# Editing a nanobody against a Jiella RelE/ParE toxin

The target is a type II toxin-antitoxin system RelE/ParE family toxin from Jiella, possibly one domain of it.

Target sequence: MKRIVWETKALREFDEALSYLAARNEQAALALEKRISDAIALLARNSIGRPTRSAGVRQKLVLRTSYCVHYRIVGSDLVVLDVRHQRRKDPVEGS

Starting nanobody (both chains are numbered sequentially): QVQLAETGGGLVQPGGARTLSCAASESIDRIYAMGWYRQAPGKPRELVAEIRVAGRTKYGDSLKGRFTISRDNAANTVNLQMNNLAPEDTALYYCNALKLPWPPPENYWGQGTQVTVSS

Computed backbone of the complex, before any changes:
């Protein structure tokens, strides 16, 4: 299992998304937090994301959310680069 | 491993004010949430206040708006301003850091600082 490391931007963006949602629906924010957190934990065990156009950068659409995790494997670390809402028309980067 | 050091405890008169400070061994920008808990003798530990990395705060139900949690990025501390203190606020106050939210959560605790409100 790889050690999970968040870039500061990614950690703050994740919490910003949760904070926006929590102001409107606390239960939905808790569910989103859990789904993204579980997905990142799974990626640390087995990197099942897809490659992107940027070398070494991978992506994973989080099941039952509209959020995508962008990450990199650096040695024994899984580095979370960002967690962002993917609109219907947003391209999945790379590949 | 995050190490936490609490300061600011001590003896205070009823109606008084006090600021607790928690210094972290790594940047607080890399810690998902930090907060304060307290435990009075014979009572369970309870949430006092939590602040998330993006600034959202949460307070324990029993505080009646008397406490304010804040981040000080320059000092790398999370601070608890306590106002209008009463004897029921007497407790051991602990700093907590939730570095990562996913299972198993990475929680770190300070040693605690005693606040005693004497009548």
């Amino acid at each position: 299992m790889k050690r999970i490391v968040w870039e500061t931007k990614a950690l703050r963006e994740f919490d910003e998304a949760l904070s926006y949602l929590a102001a409107r629906n606390e239960q939905a924010a808790l569910a989103l937090e859990k789904r993204i957190s579980d997905a990142i934990a799974l990626l640390a065990r087995n990197s099942i994301g897809r490659p992107t156009r940027s070398a070494g950068v991978r992506q994973k659409l989080v099941l039952r959310t509209s959020y995508c995790v962008h990450y990199r494997i650096v040695g024994s670390d899984l580095v979370v680069l960002d967690v962002r809402h993917q609109r219907r028309k947003d391209p999945v980067e790379g590949s | 491993q995050v190490q936490l050091a609490e300061t600011g405890g001590g003896l205070v008169q009823p109606g008084g004010a006090r600021t607790l400070s928690c210094a972290a061994s790594e940047s607080i920008d890399r810690i998902y949430a930090m907060g304060w808990y307290r435990q009075a003798p014979g009572k369970p530990r309870e949430l006092v206040a939590e602040i998330r990395v993006a600034g959202r705060t949460k307070y324990g139900d029993s505080l009646k708006g008397r406490f304010t949690i804040s981040r000080d990025n320059a000092a790398n501390t999370v601070n608890l301003q306590m106002n209008n203190l009463a004897p029921e606020d007497t407790a051991l106050y602990y700093c907590n850091a939730l570095k990562l939210p996913w299972p198993p959560p990475e929680n770190y605790w300070g040693q605690g600082t005693q606040v005693t409100v004497s009548s």

All structures and outcomes here are a model's predictions, plausible but untested by experiment.

## CDR1, CDR2 and the target's helices

Problem: What do the binder edits Y32R and G55A do?

Solution: The mutant comes out far behind in the prediction. Binder Y32 lies against target L11, F14, D15 and E33, hydrogen-bonding to E33, while G55 grazes D15. The mutant has no reliable pose. Arginine may suit that partly greasy patch poorly, but either edit could be responsible.

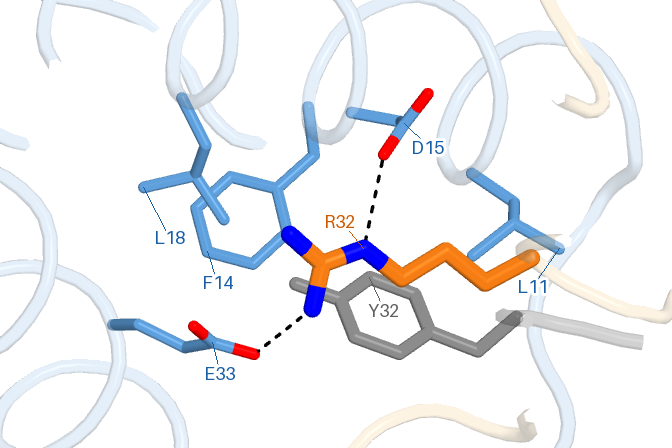
Y32R near target L11, F14, D15 and E33, with the old side chain gray, the new one orange and target residues blue. Dashes in these pictures mark polar contacts in a single prediction; some don't hold up in repeat predictions, and the text doesn't count them.

Problem: How does V53I with W102F fare?

Solution: Predicted binding is essentially unchanged, so the parent sequence stays. I53 still touches target L11 and D15 but loses valine's backbone hydrogen bond to R12. F102 trades target I4 and I40 for F14, and binder L100 gains target W6. These hydrophobic swaps seem to balance out.

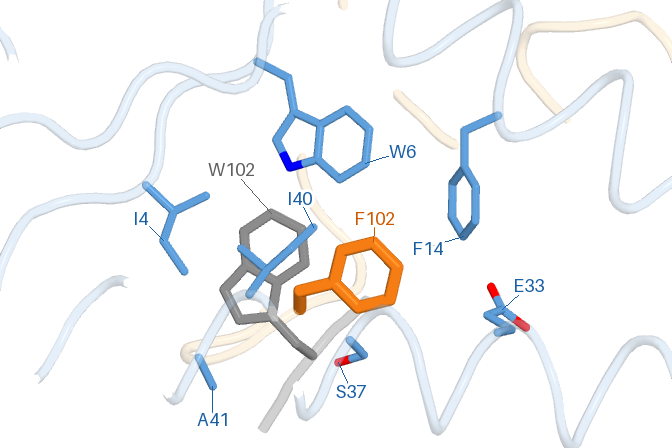
W102F among target I4, W6, F14, S37 and I40.

Problem: What about D29N and A54I?

Solution: Predicted affinity is much lower, and the model cannot place the binder confidently. D29N removes the charge behind a salt bridge to target R12. A54 sits against target D15 and E16, its backbone hydrogen-bonded to D15, where a branched isoleucine may not fit.

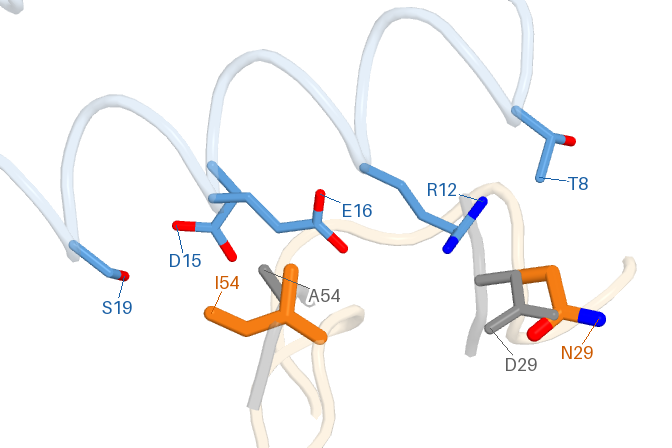
A54I and D29N beside target R12, D15 and E16.

Problem: What happens with D29S and R52Q?

Solution: This mutant badly underperforms in silico. Binder D29 pairs with target R12, and R52 with target D15 and E33. Neutralizing both removes those salt bridges, which may explain why no dependable pose emerges.

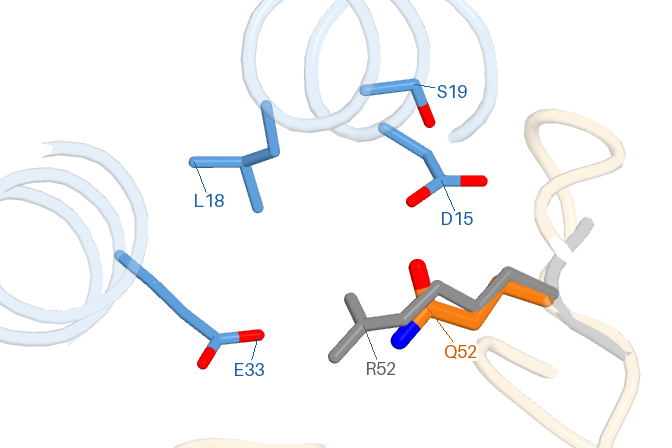
R52Q overlaid on the parent's pose, near target D15 and E33.

## The CDR2 turn and the CDR3 tip

Problem: How do A54S and W102F compare with the parent sequence?

Solution: The mutant is a poorer predicted binder. F102 keeps tryptophan's partners, and S54 adds a hydrogen bond to target D15 while leaving E16. However, binder Y32 and R52 lose their polar links to target E33, and V53 slips off D15. Since W102F appeared earlier in an even result, serine is the likelier cause.

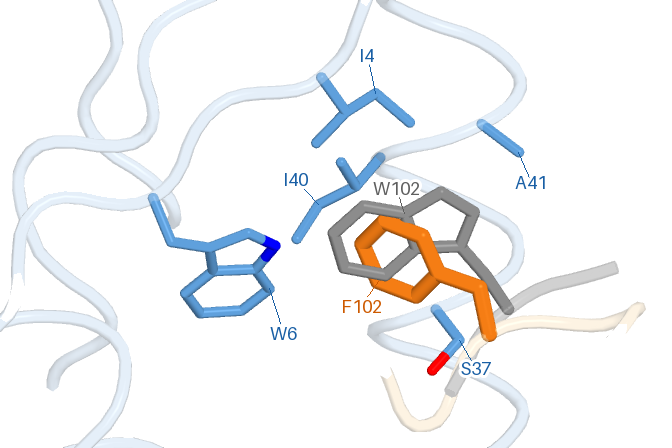
W102F beside target I4, W6, S37 and I40.

Problem: What follows from Y32N and V53Y?

Solution: Predicted binding is far weaker, with no trustworthy pose. Small, polar asparagine replaces the ring covering target L11 and F14, while bulky tyrosine replaces a valine nestled against L11 and D15. Lost packing and crowding are both plausible.

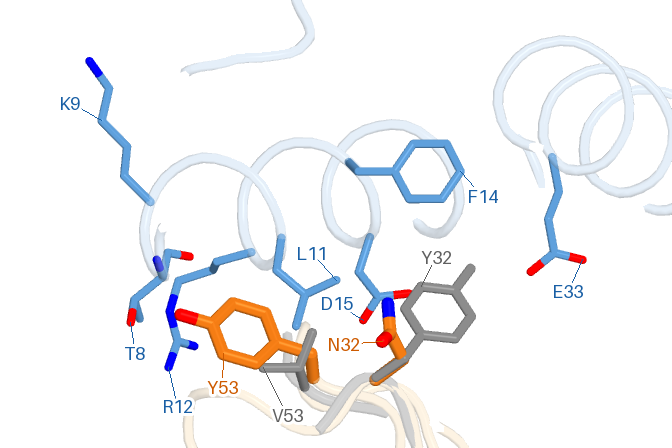
Y32N and V53Y overlaid on the parent's pose, near target L11, R12, F14 and D15.

Problem: What is the effect of R56W with L100F?

Solution: The pair falls well behind in the prediction, and the binder's placement becomes uncertain. Binder R56 rests on target S19 and hydrogen-bonds to it, whereas L100 only brushes target I4 and W6. Either large ring might be hard to accommodate.

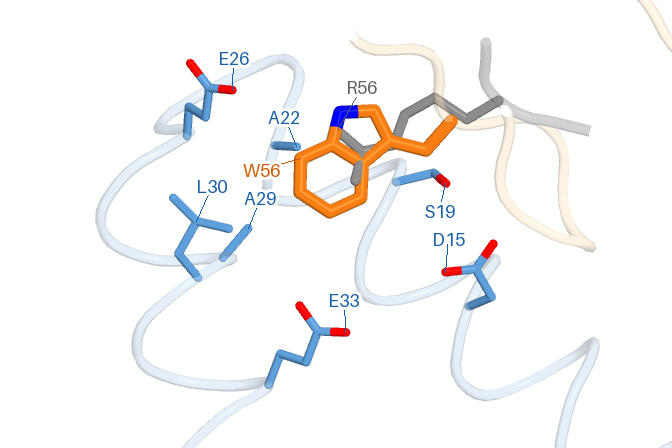
R56W near target S19, A22 and E26.

Problem: Where do Y32F and W102F land?

Solution: They come out about level in the prediction, and neither is kept. F32 still covers target L11, F14 and D15 but cannot hydrogen-bond to E33. F102 retains only target S37, and binder V53 gains packing against target R12. The tyrosine hydroxyl appears dispensable.

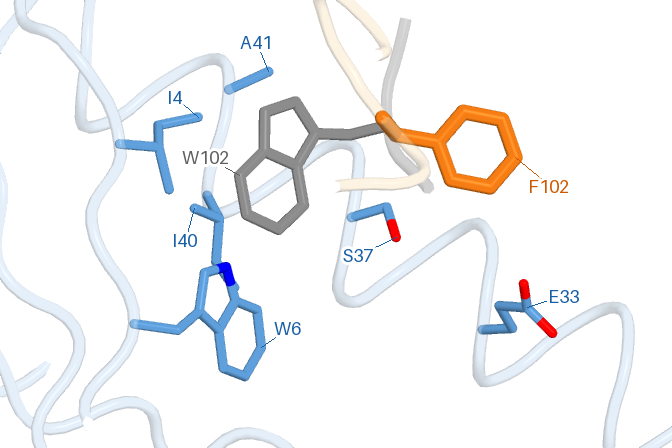
W102F near target I4, W6, S37 and I40.

## CDR3 and the target's N-terminal strand

Problem: What do Y32L and P101N bring?

Solution: The mutant outperforms in silico and becomes the parent sequence. L32 holds only target L11 and D15, and N101 grazes I4, where proline grazed E33 and S37. Binder L100 now lies against target W6 and F14, R30 reaches T8, and W102 leaves W6 and S37. Removing a rigid proline may let CDR3 resettle, though the edits cannot be separated.

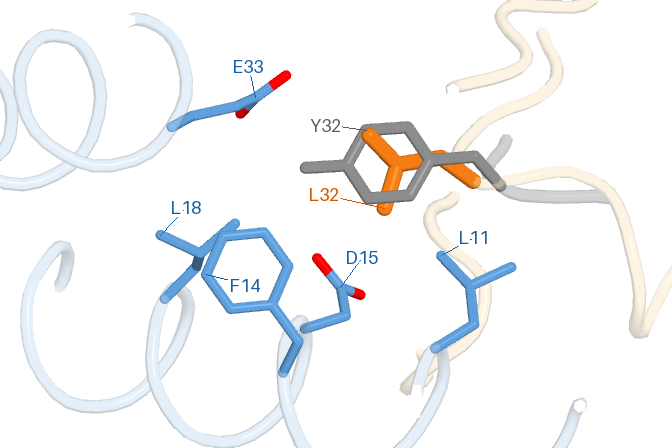
Y32L among target L11, F14, D15 and E33.

Problem: How does R52N with W102R perform?

Solution: Predicted affinity drops sharply, and no convincing pose remains. Binder W102 now rests on target M1 and R3, so an arginine there could meet a like charge. R52N also gives up the salt bridges to target D15 and E33, echoing R52Q.

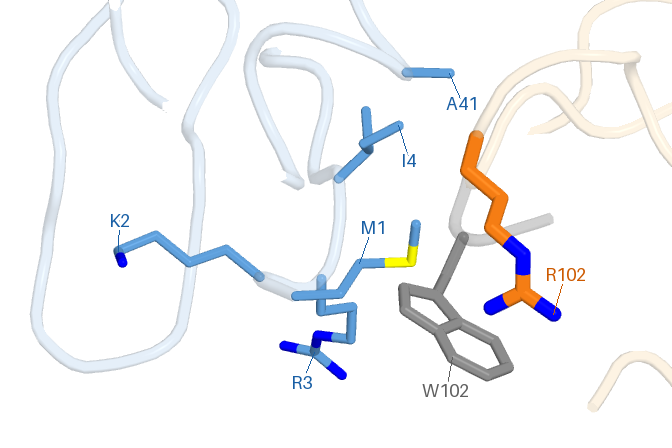
W102R overlaid on the parent's pose, near target M1, R3 and I4.

Problem: What comes of R30N and W102G?

Solution: This is a better predicted binder, and both edits carry forward. N30 hydrogen-bonds to the target's hydroxyl-bearing T8, which arginine merely leaned on. G102 gives up target M1 and R3, while binder P103 picks up M1. The large ring is apparently unnecessary here.

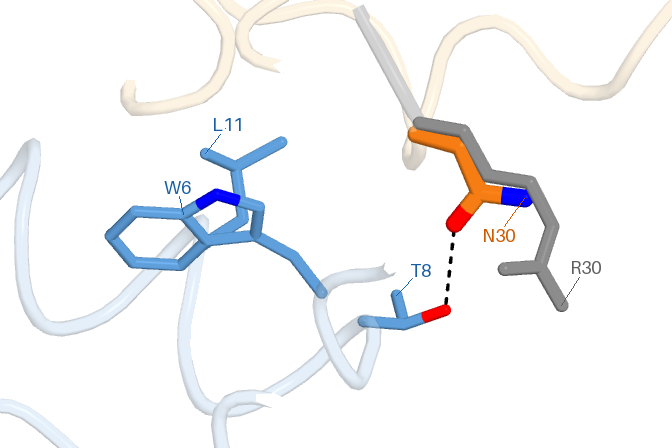
R30N beside target W6, T8 and L11.

Problem: What about methionines, through L100M and N101M?

Solution: Predicted binding is weaker. M100 preserves leucine's backbone hydrogen bond to target W6 and its packing on W6 and F14, and adds S37. M101, like asparagine, makes only glancing contact. These contacts do not explain the decline.

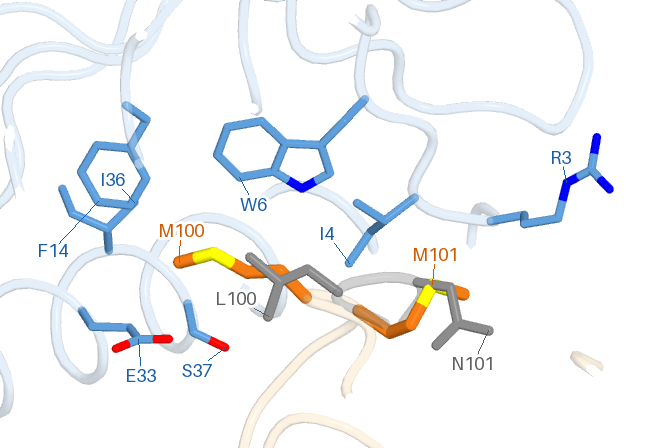
L100M and N101M near target R3, I4, W6, F14 and S37.

Problem: How do L32F and G102R fare together?

Solution: They come out ahead in the prediction, giving a new parent sequence. F32 extends leucine's contacts with target L11 and D15 to F14 and E33, probably filling that patch better. R102 only skims target M1 and I4, but binder N101 gains a backbone-to-backbone hydrogen bond with I4. With arginine tolerated at 102, R52N looks the likelier cause of the earlier collapse.

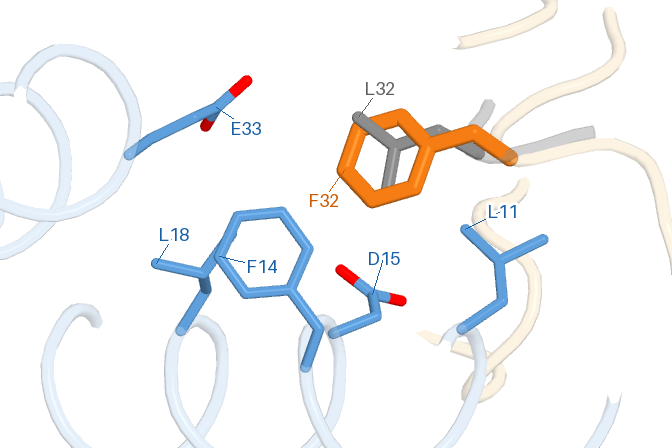
L32F among target L11, F14, D15 and E33.

## Around the target's D15 and E33

Problem: What happens on reverting with N30R and F32Y?

Solution: Predicted affinity is about the same, and the parent sequence stands. R30 swaps the hydrogen bond to target T8 for packing, Y32 swaps packing on target E33 for a hydrogen bond, and binder R56 gains a salt bridge to target D15. The exchanges seem to cancel.

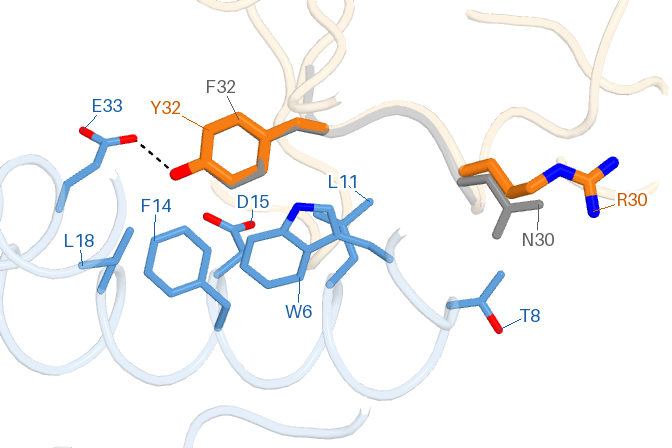
F32Y and N30R near target T8, L11, F14, D15 and E33.

Problem: What do R56L and P103A do?

Solution: The mutant underperforms in silico. Leucine loses R56's hydrogen bond to target S19 and the salt bridge it now makes with E26. A103 loses proline's packing on target M1 and A41. Binder R52 gains a hydrogen bond to S19 but releases E33, and F32 leaves target F14 and E33, suggesting wider loosening.

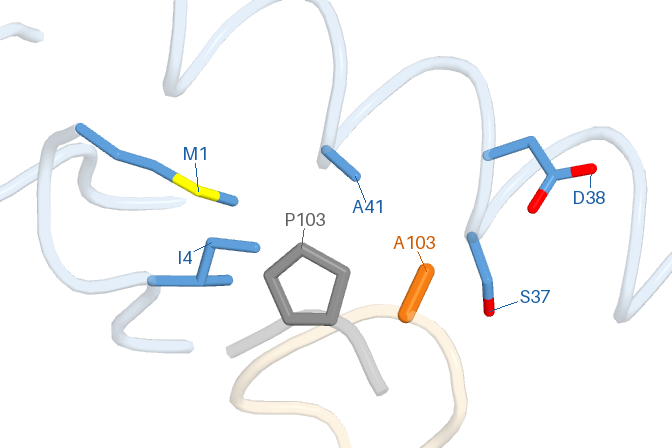
P103A near target M1, S37, D38 and A41.

Problem: And A54S with P103A?

Solution: It is a much poorer predicted binder. S54 again adds a hydrogen bond to target D15, and binder L100 gains target L11, but A103 loses M1 and F32 loses E33. Both serine mutants disturb contacts with target E33, so the extra bond may pull the binder out of position.

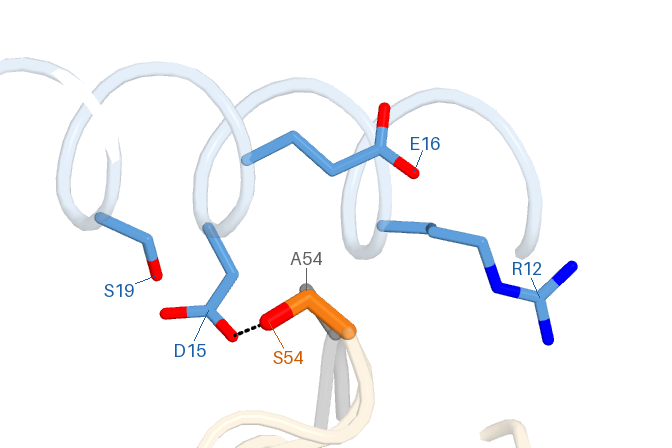
A54S beside target R12, D15, E16 and S19.

Problem: What is the result of I31V and G55T?

Solution: Predicted binding is much weaker. Before and after, binder position 31 just grazes target L11 and position 55 just grazes D15, so the contacts offer no explanation. Both mutants replacing G55 fare badly, hinting that the turn needs glycine's backbone freedom.

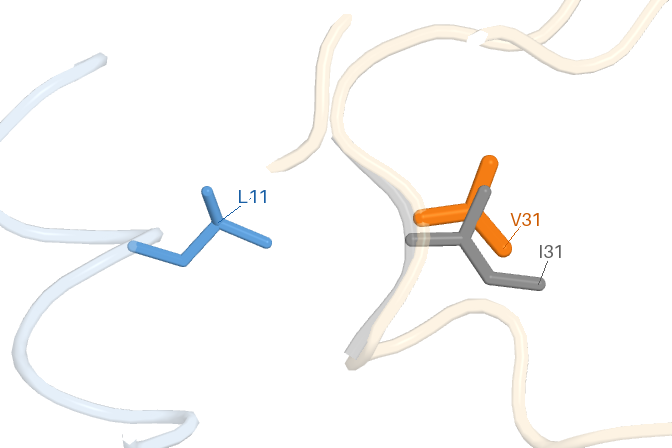
I31V next to target L11.

Problem: How do D29L and R52L compare with the parent sequence?

Solution: They trail far behind in the prediction, without a credible pose. Binder D29 now only brushes target T8 and L11, whereas R52 still bridges D15 and E33. Putting leucine between those two acids is the more probable cause.

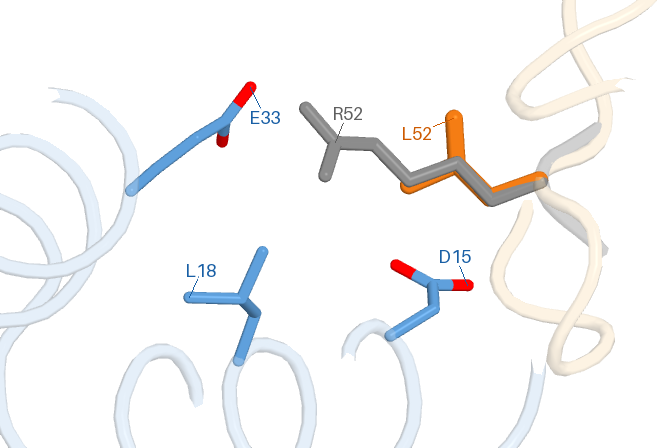
R52L overlaid on the parent's pose, near target D15, L18 and E33.

## What this target wants

The best design carries R30N, Y32F, P101N and W102R. Its predicted binding is far stronger than the starting nanobody's, with a confidently modelled interface.

Final sequence: QVQLAETGGGLVQPGGARTLSCAASESIDNIFAMGWYRQAPGKPRELVAEIRVAGRTKYGDSLKGRFTISRDNAANTVNLQMNNLAPEDTALYYCNALKLNRPPPENYWGQGTQVTVSS

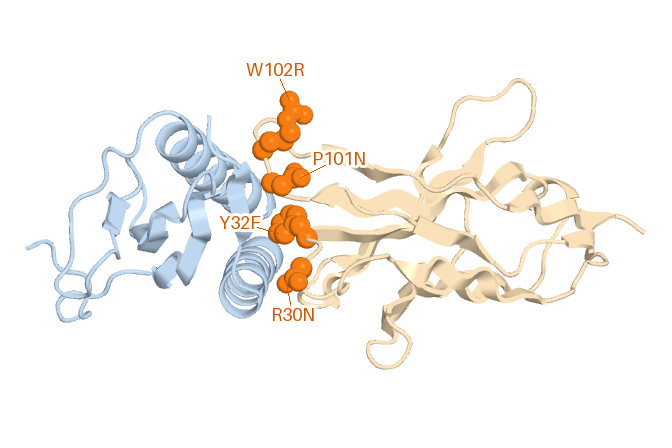
The final complex, with the target pale blue, the binder pale orange and side chains that differ from the start as orange spheres.

The predictions favor arginine at binder position 52, bridging target D15 and E33, and at 56, reaching S19 and E26. Position 32 suits a hydrophobic side chain, preferably aromatic, over target L11 and F14. CDR2 does best with valine or isoleucine at 53, followed by compact A54 and G55. N30 hydrogen-bonds to target T8, though arginine is tolerated.

In CDR3, the model favors L100 against target W6 and F14, N101 pairing its backbone with I4, and P103 on M1 and A41. Position 102 accepts very different side chains.

The predictions argue against neutralizing R52 or R56, placing arginine or asparagine at 32, enlarging 54 or 55, and shrinking P103. Replacing D29 also always accompanies a poor result. Because every mutant pairs two edits, these preferences remain inferences.